User: The target is a pectinesterase inhibitor from Malvaceae: MAIKFYTSFSLVFLAAAGTFLLSGQGAEARIFGNGLCRDSDYPMLCGKILKGAEFFTDPKLATGIYIKALIDETNKAKLRAAAFGQDAKVKACVSRYDDAIDNLLKSLNNLKQNDAGSLMSSLSAVVSSYGSCADEFADAGQRNPFAATTKYNSRMASNCLALASQIKS

The starting minibinder is: DDSLDEIDRLEDAIEEAFIQLIQAKEDGDKEAVRRLRRILERLTDRYEKELERFLDDDDEDDEDEAAEDDQ

Predicted complex (target, then binder):
């Protein structure tokens, strides 16, 4: 039922605890600006999602973690939207979130296959899906009840694209 | 971090209310369905406000300092 969402969120929290166990070395690594998040549009958010940036010097590994975090966040956004009711614009947003999840799953496969072009294309489609949900309300002249969610998801996706762009194949 | 804790609590409350909504629909309890939908709207609205506050704090770290010189 909704058990997966609980365990996924709890696992992310437990991963933070695991990061605590590994924090015996330089907590100051982010100071040098050499972290994978340096070129992202939202470096602080990028670092918070990656939890201990000093452990991820490989852009491919970091991108994989970020895609999984995006899948988790998009599933939660979908749940919130679905609980809101049966309004046509809400249903359209749920469909857009489904499209985003499909493209995030494709992104994981593209990453595994080292297909950088398809990876960037599928991640760009994710960004478009989040924007399309917001556009449904804007086109109707209505308040977007998911405006903060749209902003958060879009910032995460932007950071993910920045990480993916660092992958050398 | 404190804002992330409150966001987490709201996510848990929303999940619980959604589970109850599914049960109410299965039971055919139309009054409970209407009540739970209103609860979910309020929780989601609260969640959006807390998330917006979190995102505004993130923007301030990216801007020039908002701190002003003492007068």
């Amino acid at each position: 039922m909704a058990i997966k969402f609980y365990t996924s969120f709890s696992l992310v929290f437990l991963a933070a605890a695991g990061t605590f166990l590994l924090s015996g070395q330089g907590a100051e690594a982010r100071i040098f600006g050499n972290g994978l998040c340096r070129d992202s549009d939202y470096p602080m958010l990028c670092g918070k999602i990656l939890k201990g940036a000093e452990f991820f010097t490989d852009p491919k590994l970091a991108t994989g973690i970020y895609i999984k975090a995006l899948i988790d966040e998009t599933n939660k956004a979908k749940l919130r939207a679905a609980a809101f009711g049966q309004d046509a614009k809400v249903k359209a947003c749920v469909s857009r979130y489904d499209d985003a999840i499909d493209n995030l799953l494709k992104s994981l496969n593209n990453l595994k296959q080292n297909d950088a072009g398809s990876l960037m294309s599928s991640l760009s489609a994710v960004v478009s899906s989040y924007g399309s949900c917001a556009d449904e309300f804007a086109d109707a002249g209505q308040r977007n009840p998911f405006a903060a969610t749209t902003k958060y998801n879009s910032r995460m996706a932007s950071n993910c694209l920045a990480l993916a762009s660092q992958i050398k194949s | 971090d404190d804002s992330l804790d409150e966001i987490d609590r709201l996510e848990d409350a929303i999940e619980e209310a959604f589970i109850q909504l599914i049960q109410a629909k299965e039971d055919g309890d139309k009054e409970a369905v209407r009540r739970l939908r209103r609860i979910l709207e309020r929780l989601t609205d609260r969640y959006e406000k807390e998330l917006e506050r979190f995102l505004d704090d993130d923007d301030e770290d990216d801007e020039d300092e908002a701190a002003e010189d003492d007068q």

Every structure and every effect on binding discussed here comes from computation, not experiment.

In the first round, does L55Q+D56Y+D58F+D61F gain or lose affinity?

Reply: It loses a great deal of predicted affinity. Binder L55 originally rests against target A148, K151, Y152 and R155, while D58 forms a salt bridge with R155. The variant cannot be placed reliably, so its contacts are unknown and no single substitution can be blamed. The starting sequence remains the working design.

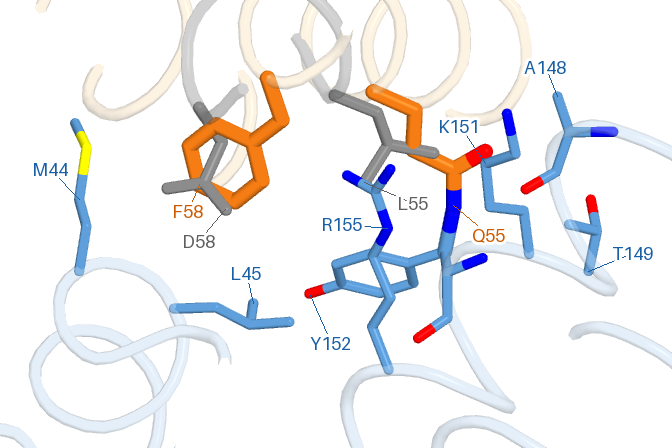
L55Q+D58F near target M44, Y152 and R155, with old side chains gray, new ones orange and target residues blue. In every panel, a dashed line is a polar contact in that particular model; the text follows the consensus of the predictions, so the two can differ.

User: Is E11D+L40M+E41Y+E48D tolerated without loss of affinity?

Reply: Yes, predicted affinity is about unchanged. Shortening binder E48 removes its hydrogen bonds to target A148 and T149. Meanwhile, binder D11 pairs with target R80 instead of K76, Y47 bonds to target E73, and F54 meets target K48. These gains may offset the loss, but the variant is not kept.

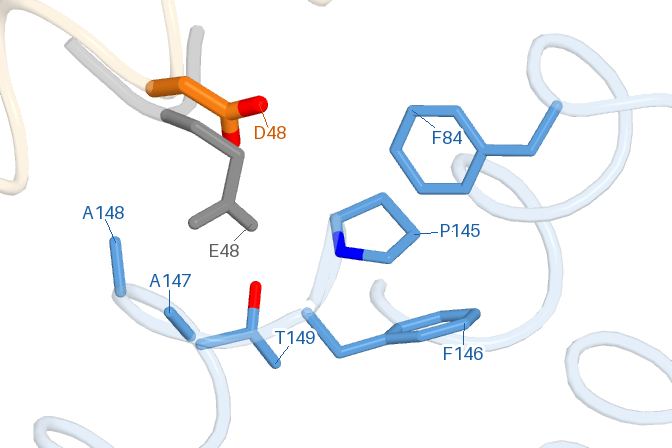
E48D beside target F146, A148 and T149.

User: Where does E16V+E41L+L51F+D59Q stand relative to the working design?

Reply: Far behind in predicted binding, with no dependable bound structure. Binder L51 sits against target A148 and Y152, where phenylalanine may be too bulky. D59Q also removes a charge that pairs with target R155, so either could contribute.

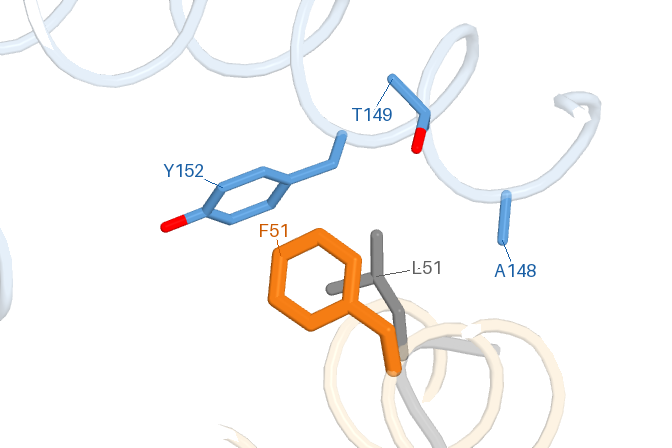
L51F overlaid on the earlier pose, near target A148, T149 and Y152.

User: Should I expect E41R+D61A to boost binding?

Reply: Yes, a boost is predicted, and this becomes the working design. On the binder's second helix, E41 has no steady partner, whereas R41 lies against target F84, plausibly because arginine's long chain and flat tip suit an aromatic ring. Binder F54 also gains contact with target K48, while position 61 only grazes target M44 before and after. Neither substitution is tested alone.

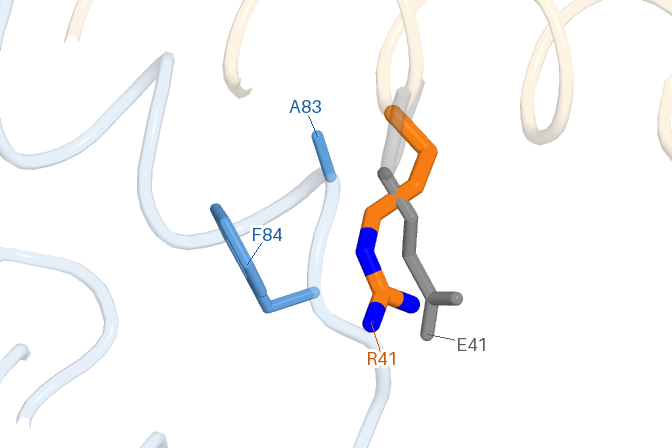
E41R beside target A83 and F84.

User: D1S+E11S+E15D+D70V would impair recognition of the target. True?

Reply: True, modelled recognition is impaired. On the binder's first helix, S11 gives up the salt bridge to target K76. Binder D15 takes it over, but Y47 loses a hydrogen bond to target R80 and F54 leaves target K48. Relocating the charge pair apparently does not compensate.

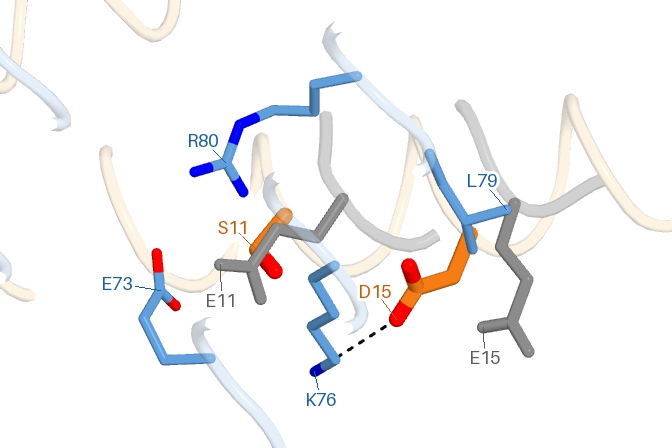
E11S+E15D near target E73, K76, L79 and R80.

User: Tell me whether I14E+E48V+D58I+D59Y gains or loses affinity.

Reply: It is predicted to lose heavily, and no trustworthy pose emerges. Valine cannot reproduce the hydrogen bonds from binder E48's side chain to target A148 and T149. The variant also discards the acids facing target R155 and puts a charge where binder I14 leans on target R80.

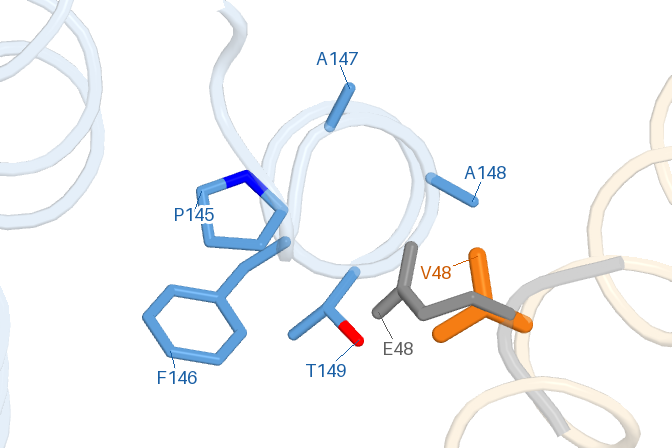
E48V overlaid on the earlier pose, near target F146, A148 and T149.

User: Is T44I+Q71L tolerated?

Reply: Yes, with computed affinity essentially unchanged, and it is not adopted. Isoleucine branches like threonine, and binder position 44 touches target R80 and F84 with either. Binder Y47 loses its hydrogen bond to R80, and the terminal position 71 stays without a steady partner.

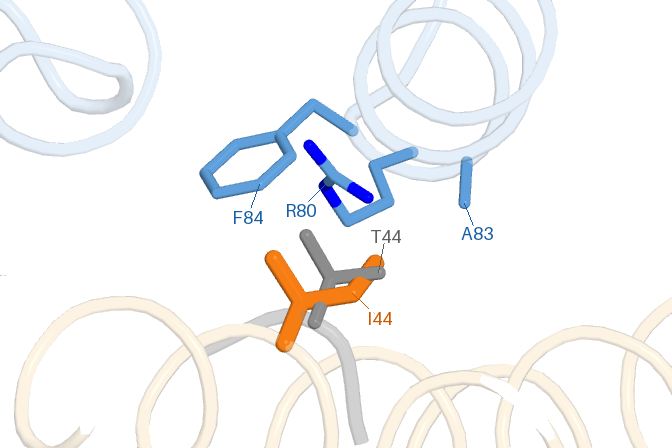
T44I beside target R80, A83 and F84.

User: How does E11D+L51G compare with the working design?

Reply: It falls far behind in predicted binding, and its placement is uncertain. Glycine removes the binder side chain covering target A148 and Y152 and tends to destabilize helices. Since E11D is tolerated among the round two substitutions, L51G is the likelier cause.

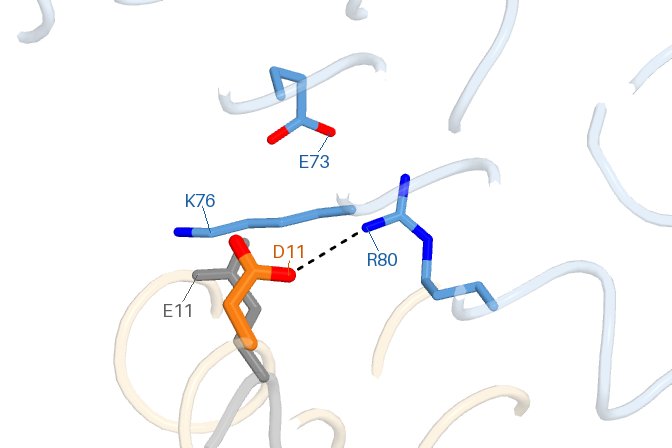
E11D near target E73, K76 and R80.

User: Should L40W+R41L+Y47E+L51V boost binding?

Reply: No, expect a decline. Binder W40 spreads over target L79, A82 and A83, L41 meets target A83 and F84, and E47 forms a salt bridge with target R80. Binder V51 still reaches target A148 and Y152, but I14 loses its contact with R80. With so much gained or retained, the contacts do not readily explain the decline.

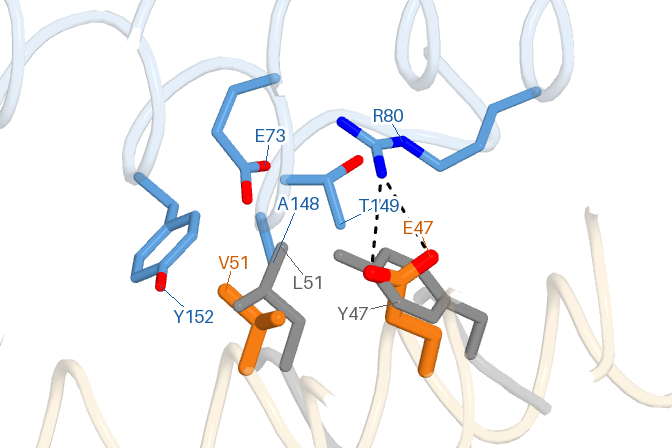
L51V+Y47E near target R80, A148, T149 and Y152.

User: Is it true that D45N+D62G would impair recognition?

Reply: Yes, predicted recognition suffers. Binder position 45 skims target F84 either way, while G62 loses D62's faint contacts with target D41 through M44. Glycine may loosen this end of the helix, though such marginal contacts explain little.

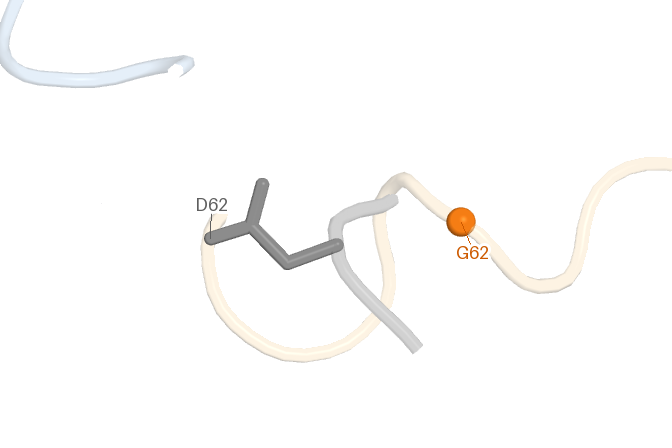
D62G with the old binder overlaid on the new pose and no target residue close enough to draw.

User: Does L4I+R41M+L51Q+F54I gain or lose affinity?

Reply: It loses much of its predicted affinity and has no reliable pose. Binder L51 and F54 both lie against target Y152, with F54 also reaching target L45 and K48. Making one polar and removing the other's ring may disrupt this hydrophobic cluster, although binder R41, on target F84, changes too.

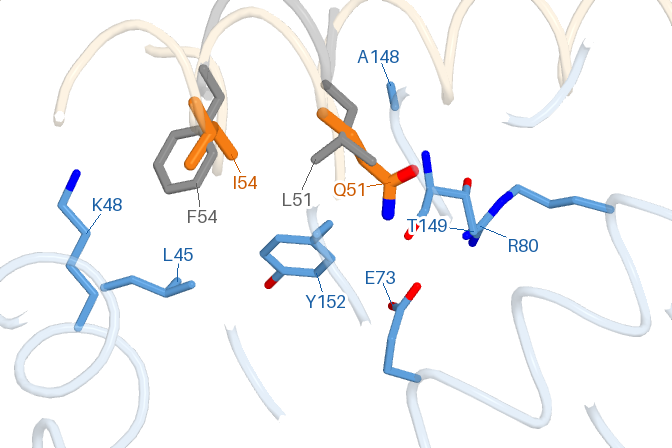
F54I+L51Q overlaid on the earlier pose, near target L45, K48, A148 and Y152.

User: Can the binder take T44Q+Y47W+F54E+A61Y without losing affinity?

Reply: Yes, modelled affinity holds about steady, though the binder shifts. Its W47 covers target R80, A148 and T149, and its E54 pairs with target K48. In exchange, binder Q44 and R41 draw back from target F84, and E48 loses its bond to target A148. The trade appears even, and the working design stays.

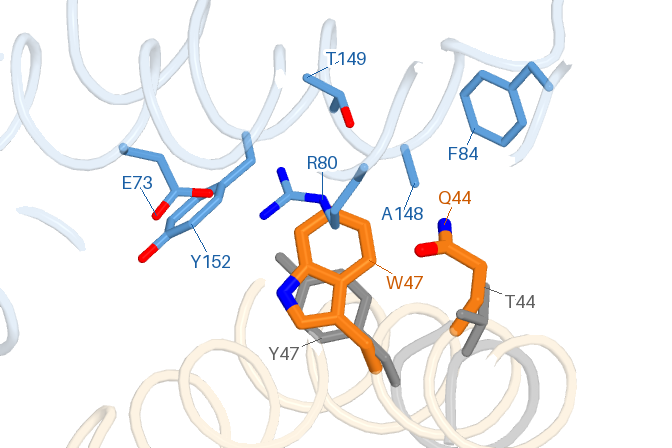
Y47W+T44Q near target R80, F84 and T149, with the old binder overlaid on the new pose.

User: Where does E48D+D62M stand?

Reply: Far behind the working design in predicted binding. Binder D48 seems too short to bond with target A148 and T149, R41 leaves target F84, and M62 makes only glancing contact. E48D loses the same bonds in round two without a net penalty, so either its cost depends on the surrounding sequence or D62M contributes.

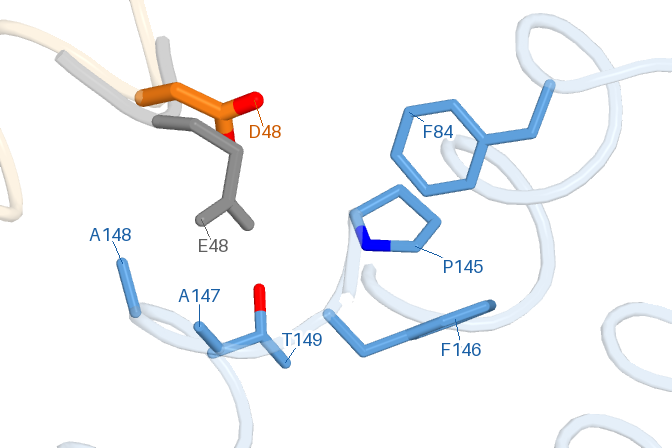
E48D near target F84, P145, A148 and T149.

User: Should I expect stronger binding from F18I+A67G?

Reply: Yes, an improvement is predicted, and both substitutions enter the working design. On the first helix, binder F18 touches target L79, whereas I18 fits against both L79 and A83. Binder E48 additionally reaches target P145 and the backbone of A147. Position 67 has no steady partner, so a better fit of the compact isoleucine to this nonpolar patch is the likelier explanation.

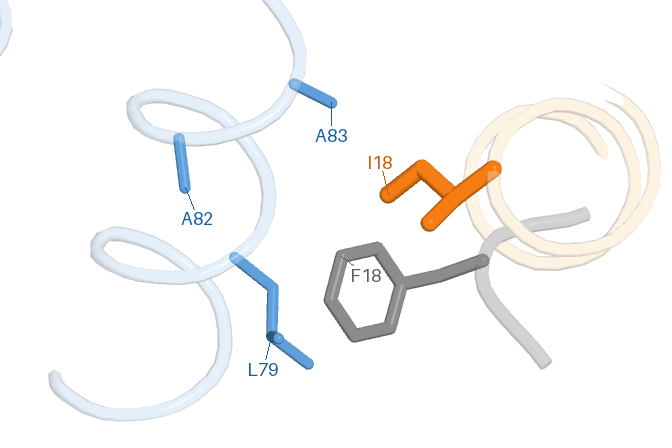
F18I beside target L79, A82 and A83.

User: Y47L+E48M would impair recognition. True?

Reply: True, and severely so in the prediction. Binder L47 still touches target R80 but lacks tyrosine's hydrogen-bonding hydroxyl. Binder M48 offers length without a carboxylate, and the bonds to target A147, A148 and T149 vanish. The pose shifts and binder R41 and T44 leave target F84, suggesting that those polar contacts help position the helix.

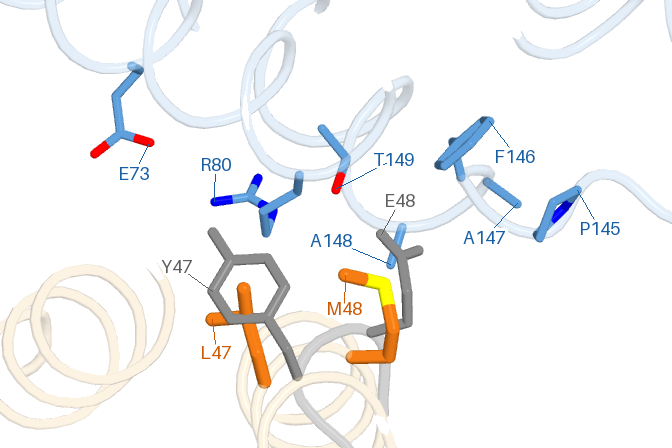
E48M+Y47L near target R80, A147, A148 and T149.

User: Tell me whether L4N+Y47E+E52L+D58W gains or loses affinity.

Reply: Computed affinity drops sharply, leaving no credible bound arrangement. In the current working design, D58 nestles against target M44 and L45, bonds to the L45 backbone and pairs with target K48. Tryptophan may crowd that site, while Y47E removes the ring lying along target R80.

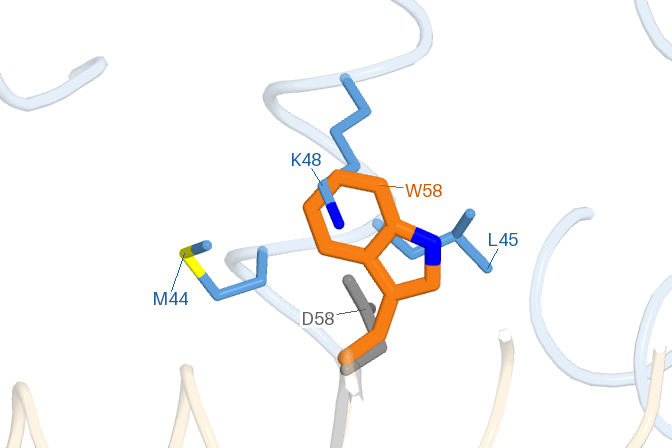
D58W overlaid on the earlier pose, near target M44, L45 and K48.

User: Is E11D+T44I+L55Q+D58M tolerated without loss of affinity?

Reply: Yes, predicted affinity even improves, making this the working design. Binder D11 pairs with target K76 and R80 and no longer sits close to the like-charged E73. Binder I44 touches target R80 as well as F84. Binder Q55 keeps leucine's contact with target K151 and Y152 while adding hydrogen bonds to the A148 and Y152 backbone. The flexible M58 gives up aspartate's polar bonds and lies against target M44 and K48.

E11D, T44I and L55Q all appear earlier in neutral or losing combinations, so none earns the credit alone.

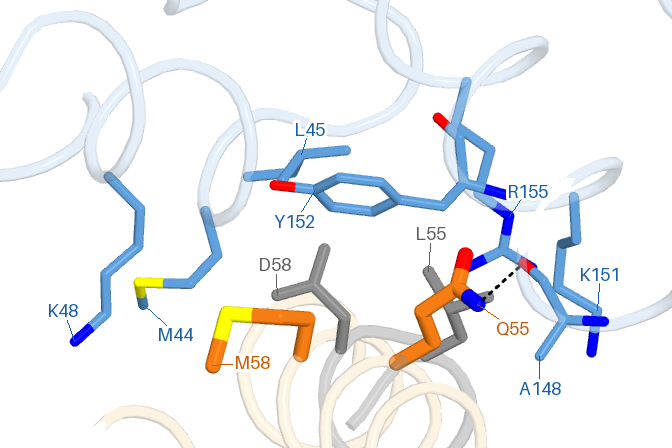
L55Q+D58M near target M44, K48, A148 and Y152.

User: How does I14L+L43T stand against the working design?

Reply: About level in predicted binding, and it is not carried forward. Binder position 14 rests on target R80 with either hydrophobic side chain, and position 43 has no lasting contact. Binder L21 gains contact with target A83 without evident benefit.

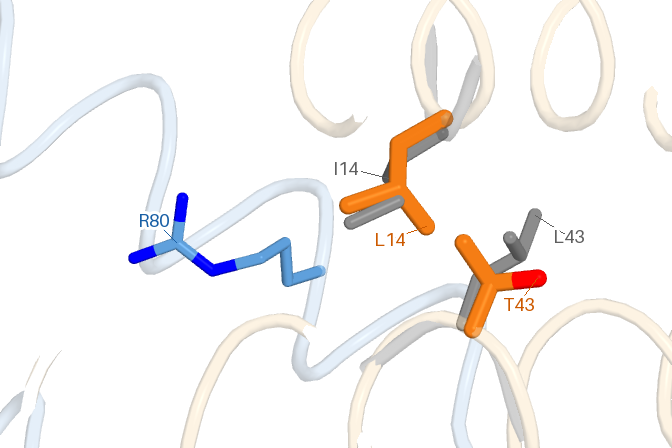
I14L+L43T with target R80, the old binder overlaid on the new pose.

User: Should I expect L51I+Q55K to boost binding?

Reply: No, expect a steep decline, with no reliable placement. Isoleucine branches nearer the backbone than binder L51 and may fit poorly against target A148, T149 and Y152. Lysine replaces the hydrogen-bonding amide of Q55 and could be repelled by target K151 and R155.

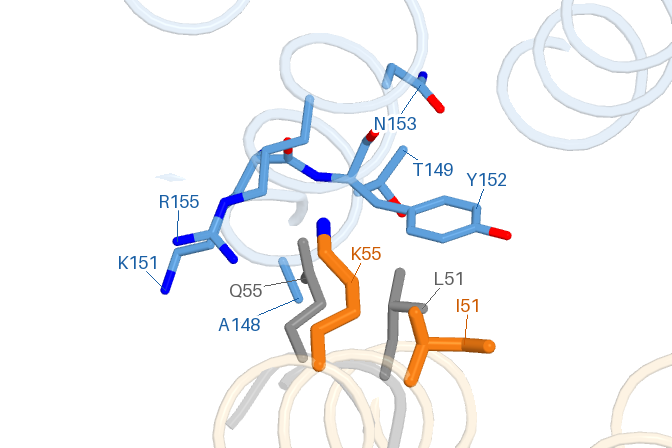
Q55K+L51I overlaid on the earlier pose, near target A148, K151, Y152 and R155.

User: Which design is best overall, and what does this target want?

Reply: The round seventeen design, carrying E11D+F18I+E41R+T44I+L55Q+D58M+D61A+A67G, is far ahead of the start in predicted binding and has a confidently modelled interface.

Its sequence is: DDSLDEIDRLDDAIEEAIIQLIQAKEDGDKEAVRRLRRILRRLIDRYEKELERFQDDMDEADEDEAGEDDQ

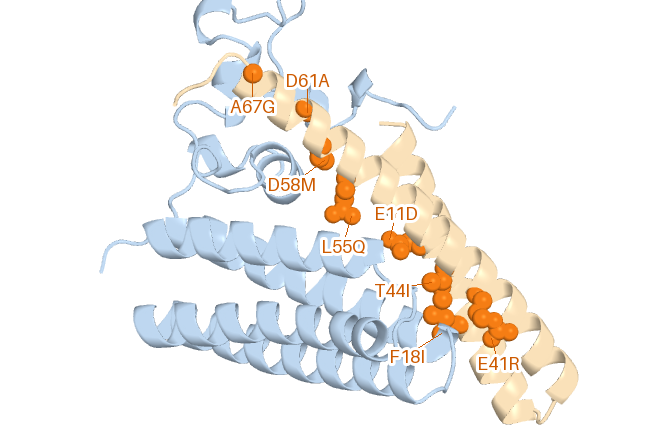
The final complex, with the target pale blue, the binder pale orange and side chains that differ from the start as orange spheres.

The predictions favor an interface centred on the binder's second helix, with glutamate at 48 bonding to the backbone of target A147 through T149 and leucine at 51 against target A148 and Y152. Every variant replacing L51 fares worse, as do all but one replacing E48, though always alongside other substitutions.

Against the target helix running through K76 to F84, they favor an acid at binder position 11, aliphatic side chains at 14, 18 and 40, arginine at 41, isoleucine or threonine at 44, and an aromatic ring at 47. Farther along, the best design sets F54 and Q55 against target Y152, M58 and D62 against target M44, and the acidic D59 opposite target R155.

They argue against shortening binder E48 or making it nonpolar, reshaping L51 and replacing D62. Aromatic bulk at 58 and a positive charge at 55 also look unfavorable, with the caution that each is seen only in combination.